The binder covers a mostly helical surface of its target, the restriction endonuclease type IV Mrr domain-containing protein from Gammaproteobacteria (possibly a single domain of it). One helix presents a row of acidic side chains, while its neighbour mixes charged and nonpolar residues and leads into a short loop and strand. The binder is an antibody Fv, numbered sequentially along each chain. The structures and binding effects described here all come from computation, and none has been measured.

Target sequence: MVLVEVKKTPAKTGLNTVEDFQEKVEAYRRLFPEKTILPAVLSLGGFTKEAKPFCDAQGIAIAEQIEHY

Starting design, the first lead: VH: EVKLDETGGGLVQPGRPMKLSCVASGFTFSDFLMNWVRQSPEKGLEWVAQILSKFSGGETYYSDSVKGRFTISRDDSKSSVYLQMNNLRVEDMGIYYCTGLWREDDYWGQGTSVTVSS VL: DVVMTQTPLSLPVSLGDQASISCRSSQSDDSRAPIYLLRWYLQKPGQSPKVLIYKASNRASGVPDRFSGSGSGTDFTLKISRVEAEDLGVYFCSQMHSAEITFGGGTKLEIK

Predicted starting complex, target first:
Amino acid sequence: MVLVEVKKTPAKTGLNTVEDFQEKVEAYRRLFPEKTILPAVLSLGGFTKEAKPFCDAQGIAIAEQIEHY
Amino acid sequence: EVKLDETGGGLVQPGRPMKLSCVASGFTFSDFLMNWVRQSPEKGLEWVAQILSKFSGGETYYSDSVKGRFTISRDDSKSSVYLQMNNLRVEDMGIYYCTGLWREDDYWGQGTSVTVSS
Amino acid sequence: DVVMTQTPLSLPVSLGDQASISCRSSQSDDSRAPIYLLRWYLQKPGQSPKVLIYKASNRASGVPDRFSGSGSGTDFTLKISRVEAEDLGVYFCSQMHSAEITFGGGTKLEIK
């Protein structure tokens, strides 16, 4: 089960946004405990320096552009 | 079985360089964010440096106490993380742990001792 | 700069007692990162730290259910419901904010 958040604005995706997404991921994991949840955030504007370590530690995949996906 | 195996520590004079290595096994190393953490009686556990997984861009981060002197790097093909320490100071002395973090997985090696003394 | 304040510094107990250890983060921006990245460790003499609790309240694999973590915001607690001899050592909390990992100063759990 793939859970994706897409941010199409030029602003960088910050820590609060990825924390909000992680809450959604945890909610889906509780609802579907036998499924593998593959979380990802796609942000056209990129990520703040604070957001990247959080995503990496939580296993959230990140990308700034999808042209080679 | 998960294993993190630090090597390269020893006795070094102030101002000299030293390189630490850590070899990992038993897990998918390329998924993991990696750190160096040191421990001393005076300061306890102290984070030194971090390198993100390649999937998050492989970016590096340093504590202010080592910035400009230390360099963290990784080689996913060898399941290894490294710490190049230049211009070592007495306050850098301690046990250096290699750690890996991904979701619920939080792995520590047994550490390698670094003694900085004239 | 995040500071993790851990209390008490020393906790003498009898075997079978409940033990309670507190950890407070100085992070003031209402971030939820402390909840997701808050961990508890036990370090026994001559060993590296071993994780007990991750995400503030989740037991790591193989950790007995007498260990429980709780808390929210900036205040976190580790409880041991019935202390056993194998539980003795130094307990640390940690939090990650951005890439920086900050550790508490430790709590030595020891027999009276």

Trial 1. What does heavy-chain Ser53→Tyr do in CDR-H2?

Result: Predicted binding is greatly reduced. Serine hydrogen-bonds to target Asp56 through both backbone and side chain, whereas tyrosine keeps the backbone bond and otherwise just rests against the aspartate. Heavy-chain Ser56 and Tyr61 also lose packing on target Asp56 and Lys49, respectively. A small hydroxyl probably reaches this carboxylate better than one on a large ring.

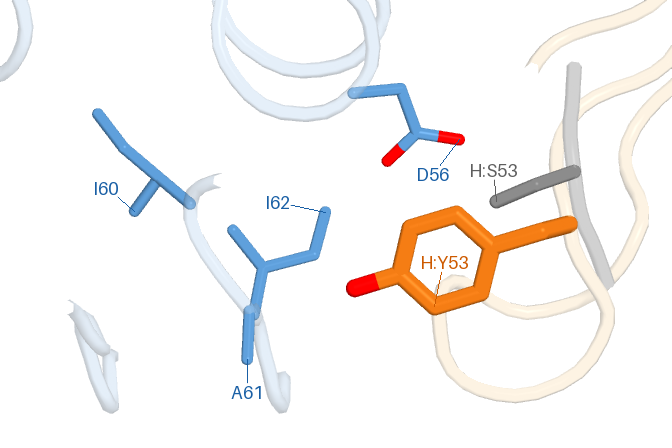
Heavy-chain Ser53→Tyr beside target Asp56 and Ile62, with the old side chain gray, the new one orange and target residues blue. Only one of the repeated predictions is pictured each time, with dashes for its possible hydrogen bonds; the text follows the consensus of the predictions, so the two can differ.

Trial 2. What follows from heavy-chain Leu33→Pro, Leu52→Ile and Arg103→Ile with light-chain Tyr36→Phe?

Result: Computed binding goes down sharply, and the variant cannot be placed reliably. In the current lead, the two leucines cover the target helix between Lys52 and Ala57, the arginine pairs its backbone with target Ala57, and the tyrosine lies across target Gln22, Glu23, Glu26 and Phe54. Proline or branching near the backbone could distort the loops, but no single mutation can be blamed.

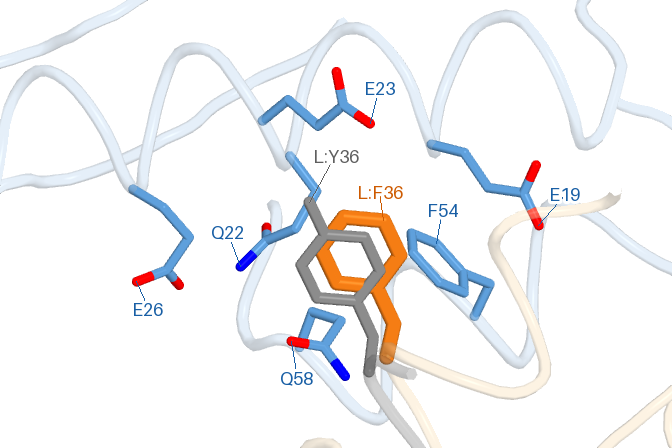
Light-chain Tyr36→Phe with target Gln22, Glu23, Glu26 and Phe54.

Trial 3. How does heavy-chain Ser53→Gly fare alongside light-chain Arg32→Lys?

Result: Predicted affinity falls steeply. Glycine has no hydroxyl to offer target Asp56. The arginine forms salt bridges with target Glu19, Asp20 and Glu23 and hydrogen-bonds to the Asn16 backbone, while lysine reaches only Glu23. Arginine's broad charged tip seems better at spanning an acidic cluster, although either mutation could account for the drop.

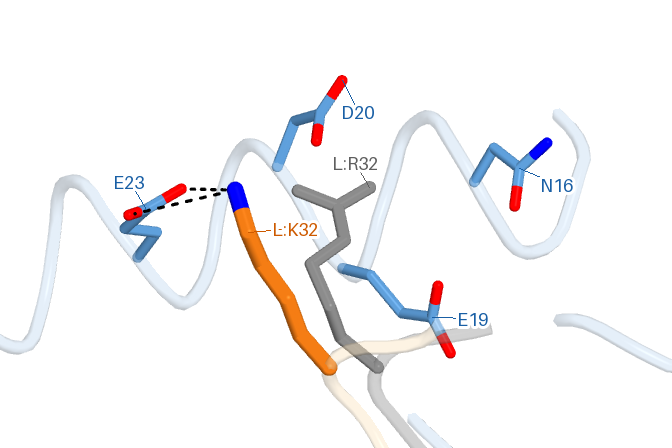
Light-chain Arg32→Lys with target Asn16, Glu19, Asp20 and Glu23.

Trial 4. What happens with heavy-chain Leu33→Phe, Phe55→Tyr and Ser56→Ile plus light-chain Leu37→Asp?

Result: The set is predicted to weaken binding severely, and no dependable structure emerges. Isoleucine cannot reproduce the serine's side-chain bond to target Asp56, and aspartate puts a charge where leucine meets target Phe54. The rings add bulk, at heavy-chain 33 beside target Asp56 and Ala57, and at heavy-chain 55, which only grazes target Ile62. Their separate effects are unknown.

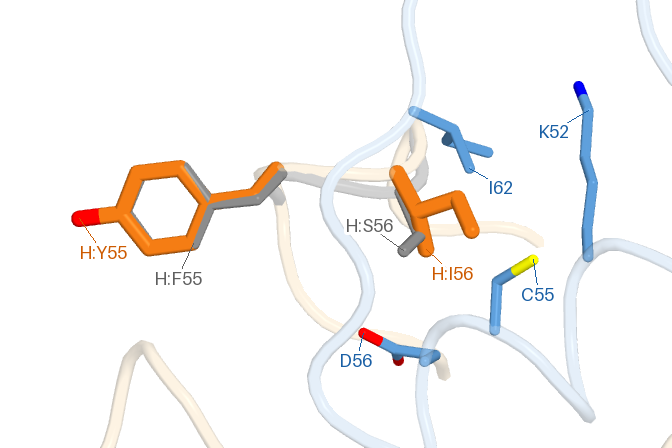
Heavy-chain Ser56→Ile and Phe55→Tyr, laid onto the earlier design's pose, with target Asp56 and Ile62.

Trial 5. What does heavy-chain Trp102→Arg do in CDR-H3?

Result: Predicted binding is improved, and this variant becomes the current lead. Both residues merely brush target Asp56, Ala57 and Gly59, so the contacts do not explain the gain.

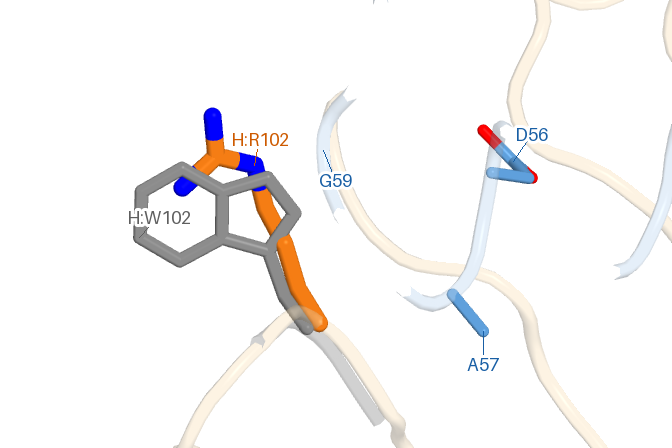
Heavy-chain Trp102→Arg with target Asp56, Ala57 and Gly59.

Trial 6. How does light-chain Leu37→Ala fare in CDR-L1?

Result: Predicted binding is essentially unchanged, so leucine stays. Light-chain positions 37 and 36 both lose their packing on target Phe54. New hydrogen bonds, from heavy-chain Thr60 to target Lys49 and from light-chain Ser98 to target Glu50, may compensate.

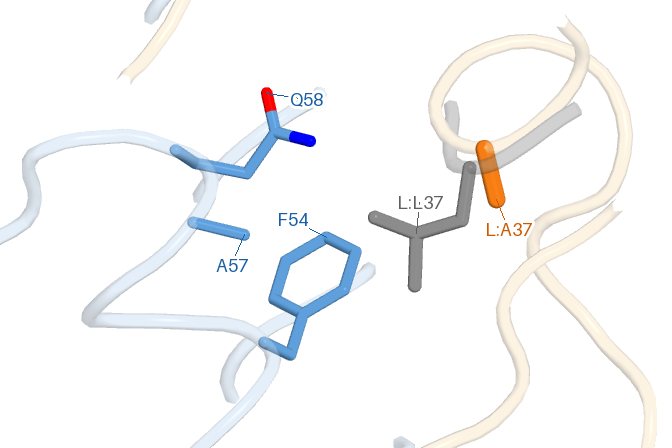
Light-chain Leu37→Ala with target Phe54, Ala57 and Gln58.

Trial 7. What comes of pairing heavy-chain Ser53→Gly with light-chain Tyr36→Thr?

Result: Computed binding goes down a long way. Glycine again keeps only the backbone bond to target Asp56. Threonine touches target Phe54 and Gln58 but lacks the tyrosine's reach to Gln22 and Glu26, and a backbone hydrogen bond to Gln58 disappears. Either shortened side chain may be responsible.

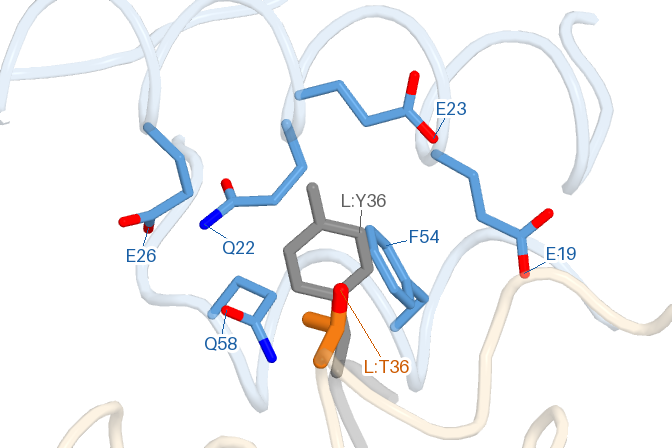
Light-chain Tyr36→Thr with target Gln22, Glu26, Phe54 and Gln58.

Trial 8. What is the effect of heavy-chain Ser56→Asn with light-chain Ala33→Ser?

Result: Predicted affinity rises, and both mutations join the current lead. Asparagine keeps the bond to target Asp56 and adds bonds to the backbone of target Ile60 and Ile62, a natural job for an amide that both donates and accepts. The new serine hydrogen-bonds to target Glu19, which alanine hardly reaches, and light-chain Arg32 gains a salt bridge there. Both sites plausibly contribute.

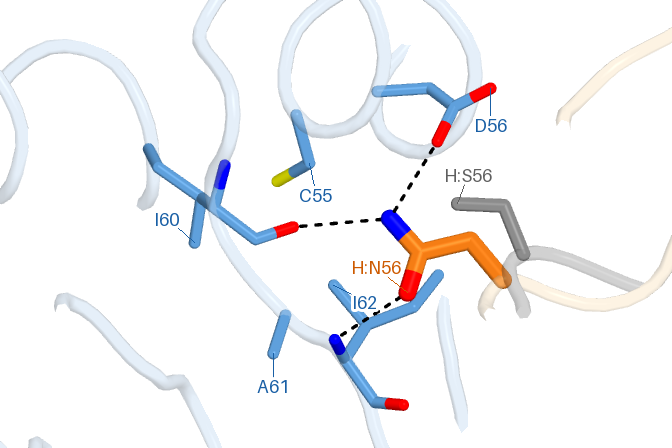
Heavy-chain Ser56→Asn with target Asp56, Ile60 and Ile62.

Trial 9. What does light-chain Ser98→Gly do in CDR-L3?

Result: Computed binding holds about level, and the current lead stands. Serine sits against target Glu50, while glycine only skims Glu50 and Pro53, suggesting that this contact contributes little.

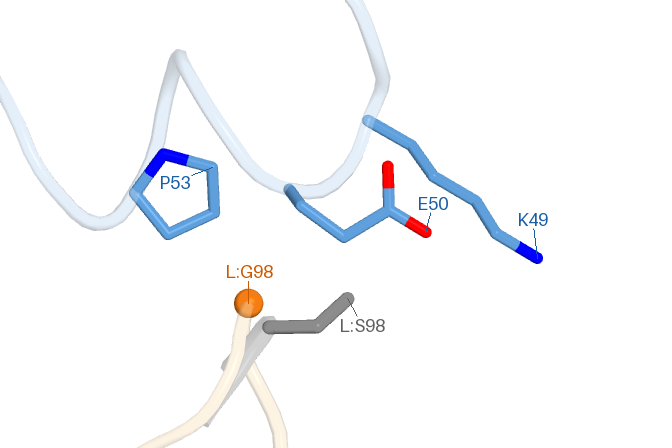
Light-chain Ser98→Gly with target Glu50 and Pro53.

Trial 10. What if light-chain Ser98→Gly comes with heavy-chain Asp31→Lys, Phe55→Met and Glu59→Asp?

Result: The combination is predicted to strengthen binding, and all four are carried forward. Methionine takes over the packing on target Ala61, aspartate preserves the salt bridge to target Lys52, and heavy-chain 31 makes no lasting contact either way. Light-chain Lys55 now packs against target Glu26. Since the glycine alone is neutral, the heavy-chain mutations probably matter, but the contacts do not reveal which.

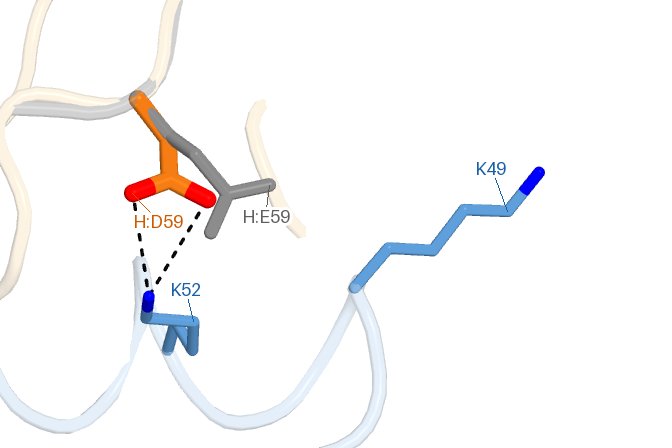
Heavy-chain Glu59→Asp with target Lys49 and Lys52.

Trial 11. How does light-chain Ala99→Pro fare in CDR-L3?

Result: Predicted affinity scarcely moves, and alanine is kept. Either compact, nonpolar residue lies against target Pro53. Light-chain Arg32 loses its backbone bond to target Glu19, at no evident cost.

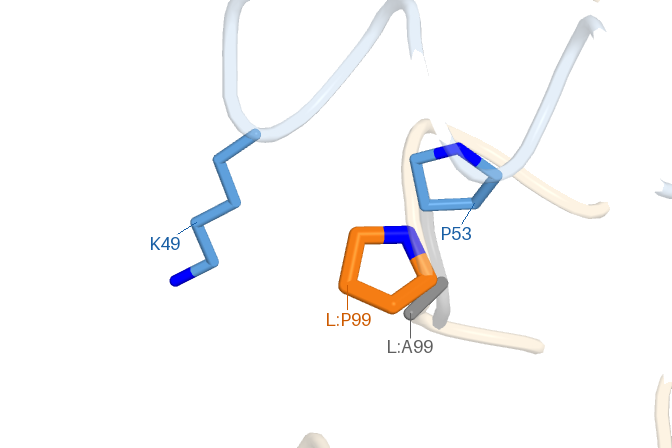
Light-chain Ala99→Pro with target Lys49 and Pro53.

Trial 12. What follows from heavy-chain Ser53→Asp with light-chain Asp30→Asn?

Result: Predicted binding is drastically reduced, leaving the binder's placement uncertain. Light-chain Asp30 has only a marginal contact with target Asn16, whereas heavy-chain Ser53 bonds directly to target Asp56. Repulsion between the new aspartate and Asp56 is the likelier cause, though it is not tested alone.

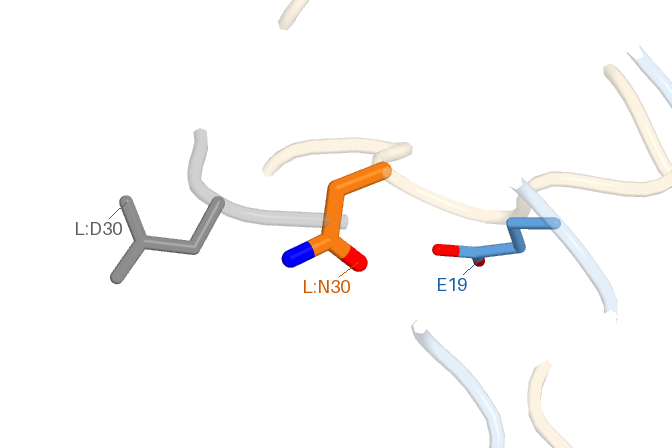
Light-chain Asp30→Asn, laid onto the earlier design's pose, with target Glu19.

Trial 13. What does heavy-chain Asn56→Tyr do in CDR-H2?

Result: Computed binding goes down, so asparagine remains. Tyrosine packs more widely and hydrogen-bonds to target Lys52, Cys55 and Ile60, but gives up the bonds to Asp56 and the Ile62 backbone. Broader contact apparently does not replace the amide's fit.

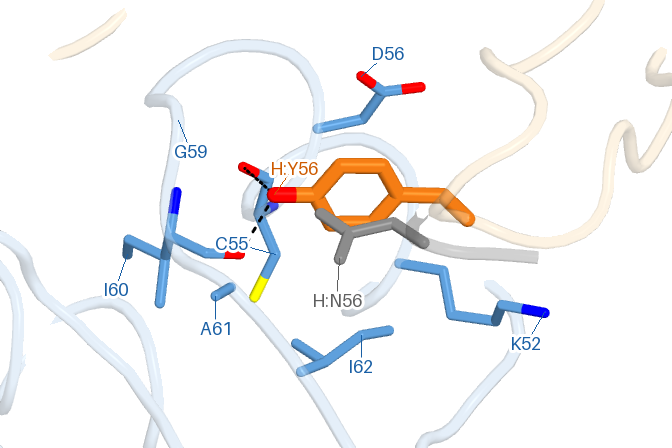
Heavy-chain Asn56→Tyr with target Lys52, Cys55, Asp56, Ile60 and Ile62.

Trial 14. What happens with heavy-chain Arg102→Tyr in CDR-H3?

Result: Predicted binding stays much the same, and arginine is retained. Tyrosine settles against target Gly59, which arginine only brushes. A neutral residue doing equally well suggests that the gain over tryptophan does not require positive charge.

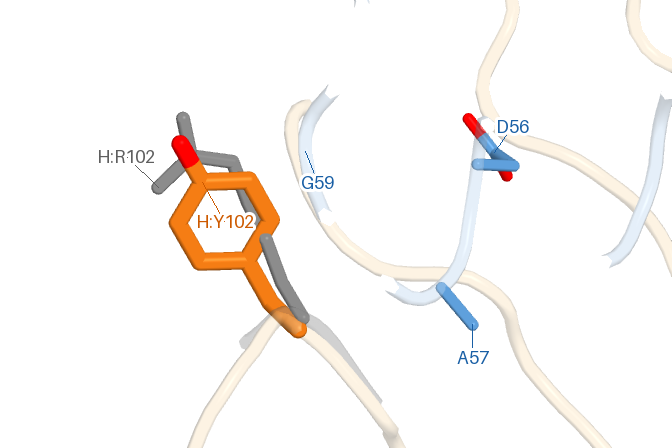
Heavy-chain Arg102→Tyr with target Asp56, Ala57 and Gly59.

Trial 15. How does light-chain Met96→Ser fare in CDR-L3?

Result: Computed binding shows no real change, and methionine stays. Serine gives up the packing on target Pro53 and Ala57, perhaps harmlessly because heavy-chain leucines also cover both.

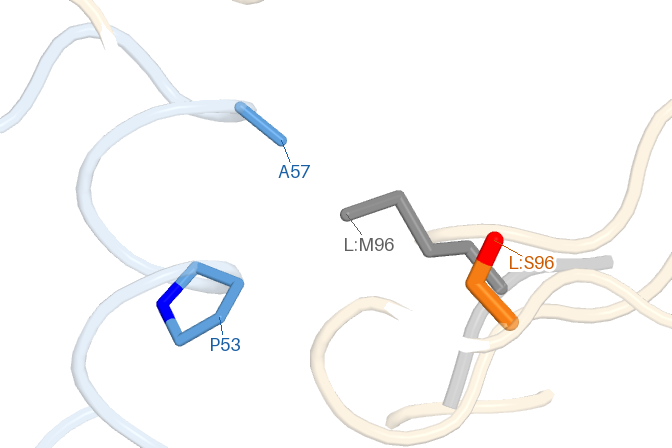
Light-chain Met96→Ser with target Pro53 and Ala57.

The best design overall comes from trial 10, with a confidently modelled interface and far better predicted binding than the start. It carries heavy-chain Asp31→Lys, Phe55→Met, Ser56→Asn, Glu59→Asp and Trp102→Arg, and light-chain Ala33→Ser and Ser98→Gly.

Final design: VH: EVKLDETGGGLVQPGRPMKLSCVASGFTFSKFLMNWVRQSPEKGLEWVAQILSKMNGGDTYYSDSVKGRFTISRDDSKSSVYLQMNNLRVEDMGIYYCTGLRREDDYWGQGTSVTVSS VL: DVVMTQTPLSLPVSLGDQASISCRSSQSDDSRSPIYLLRWYLQKPGQSPKVLIYKASNRASGVPDRFSGSGSGTDFTLKISRVEAEDLGVYFCSQMHGAEITFGGGTKLEIK

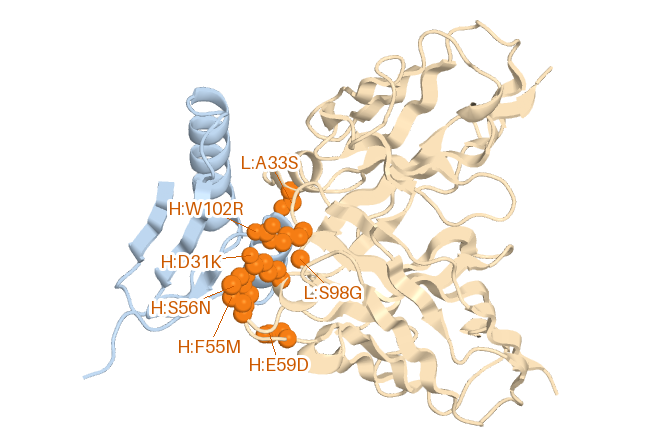
The whole final complex, with the target pale blue, the binder pale orange and side chains that differ from the start as orange spheres.

For this target, the predictions most clearly favor compact hydrogen-bonding side chains around its Asp56: serine at heavy-chain 53 and asparagine at heavy-chain 56, which also reaches the adjoining target backbone. On evidence from combined mutations, they favor light-chain Arg32 and Ser33 against the acidic patch at target Glu19, and light-chain Tyr36 spanning the two helices. The best model also keeps heavy-chain leucines 33, 52 and 101 over the target's Pro53 to Ala57 stretch, an acid at heavy-chain 59 facing target Lys52, and light-chain Lys55 facing target Glu26.

Light-chain 37, 96, 98 and 99 tolerate the substitutions tried singly, and heavy-chain 102 does better with arginine or tyrosine than tryptophan. The predictions argue against tyrosine at heavy-chain 53 or 56 and, less directly, against glycine or an acid at heavy-chain 53 and shorter side chains at light-chain 32 and 36.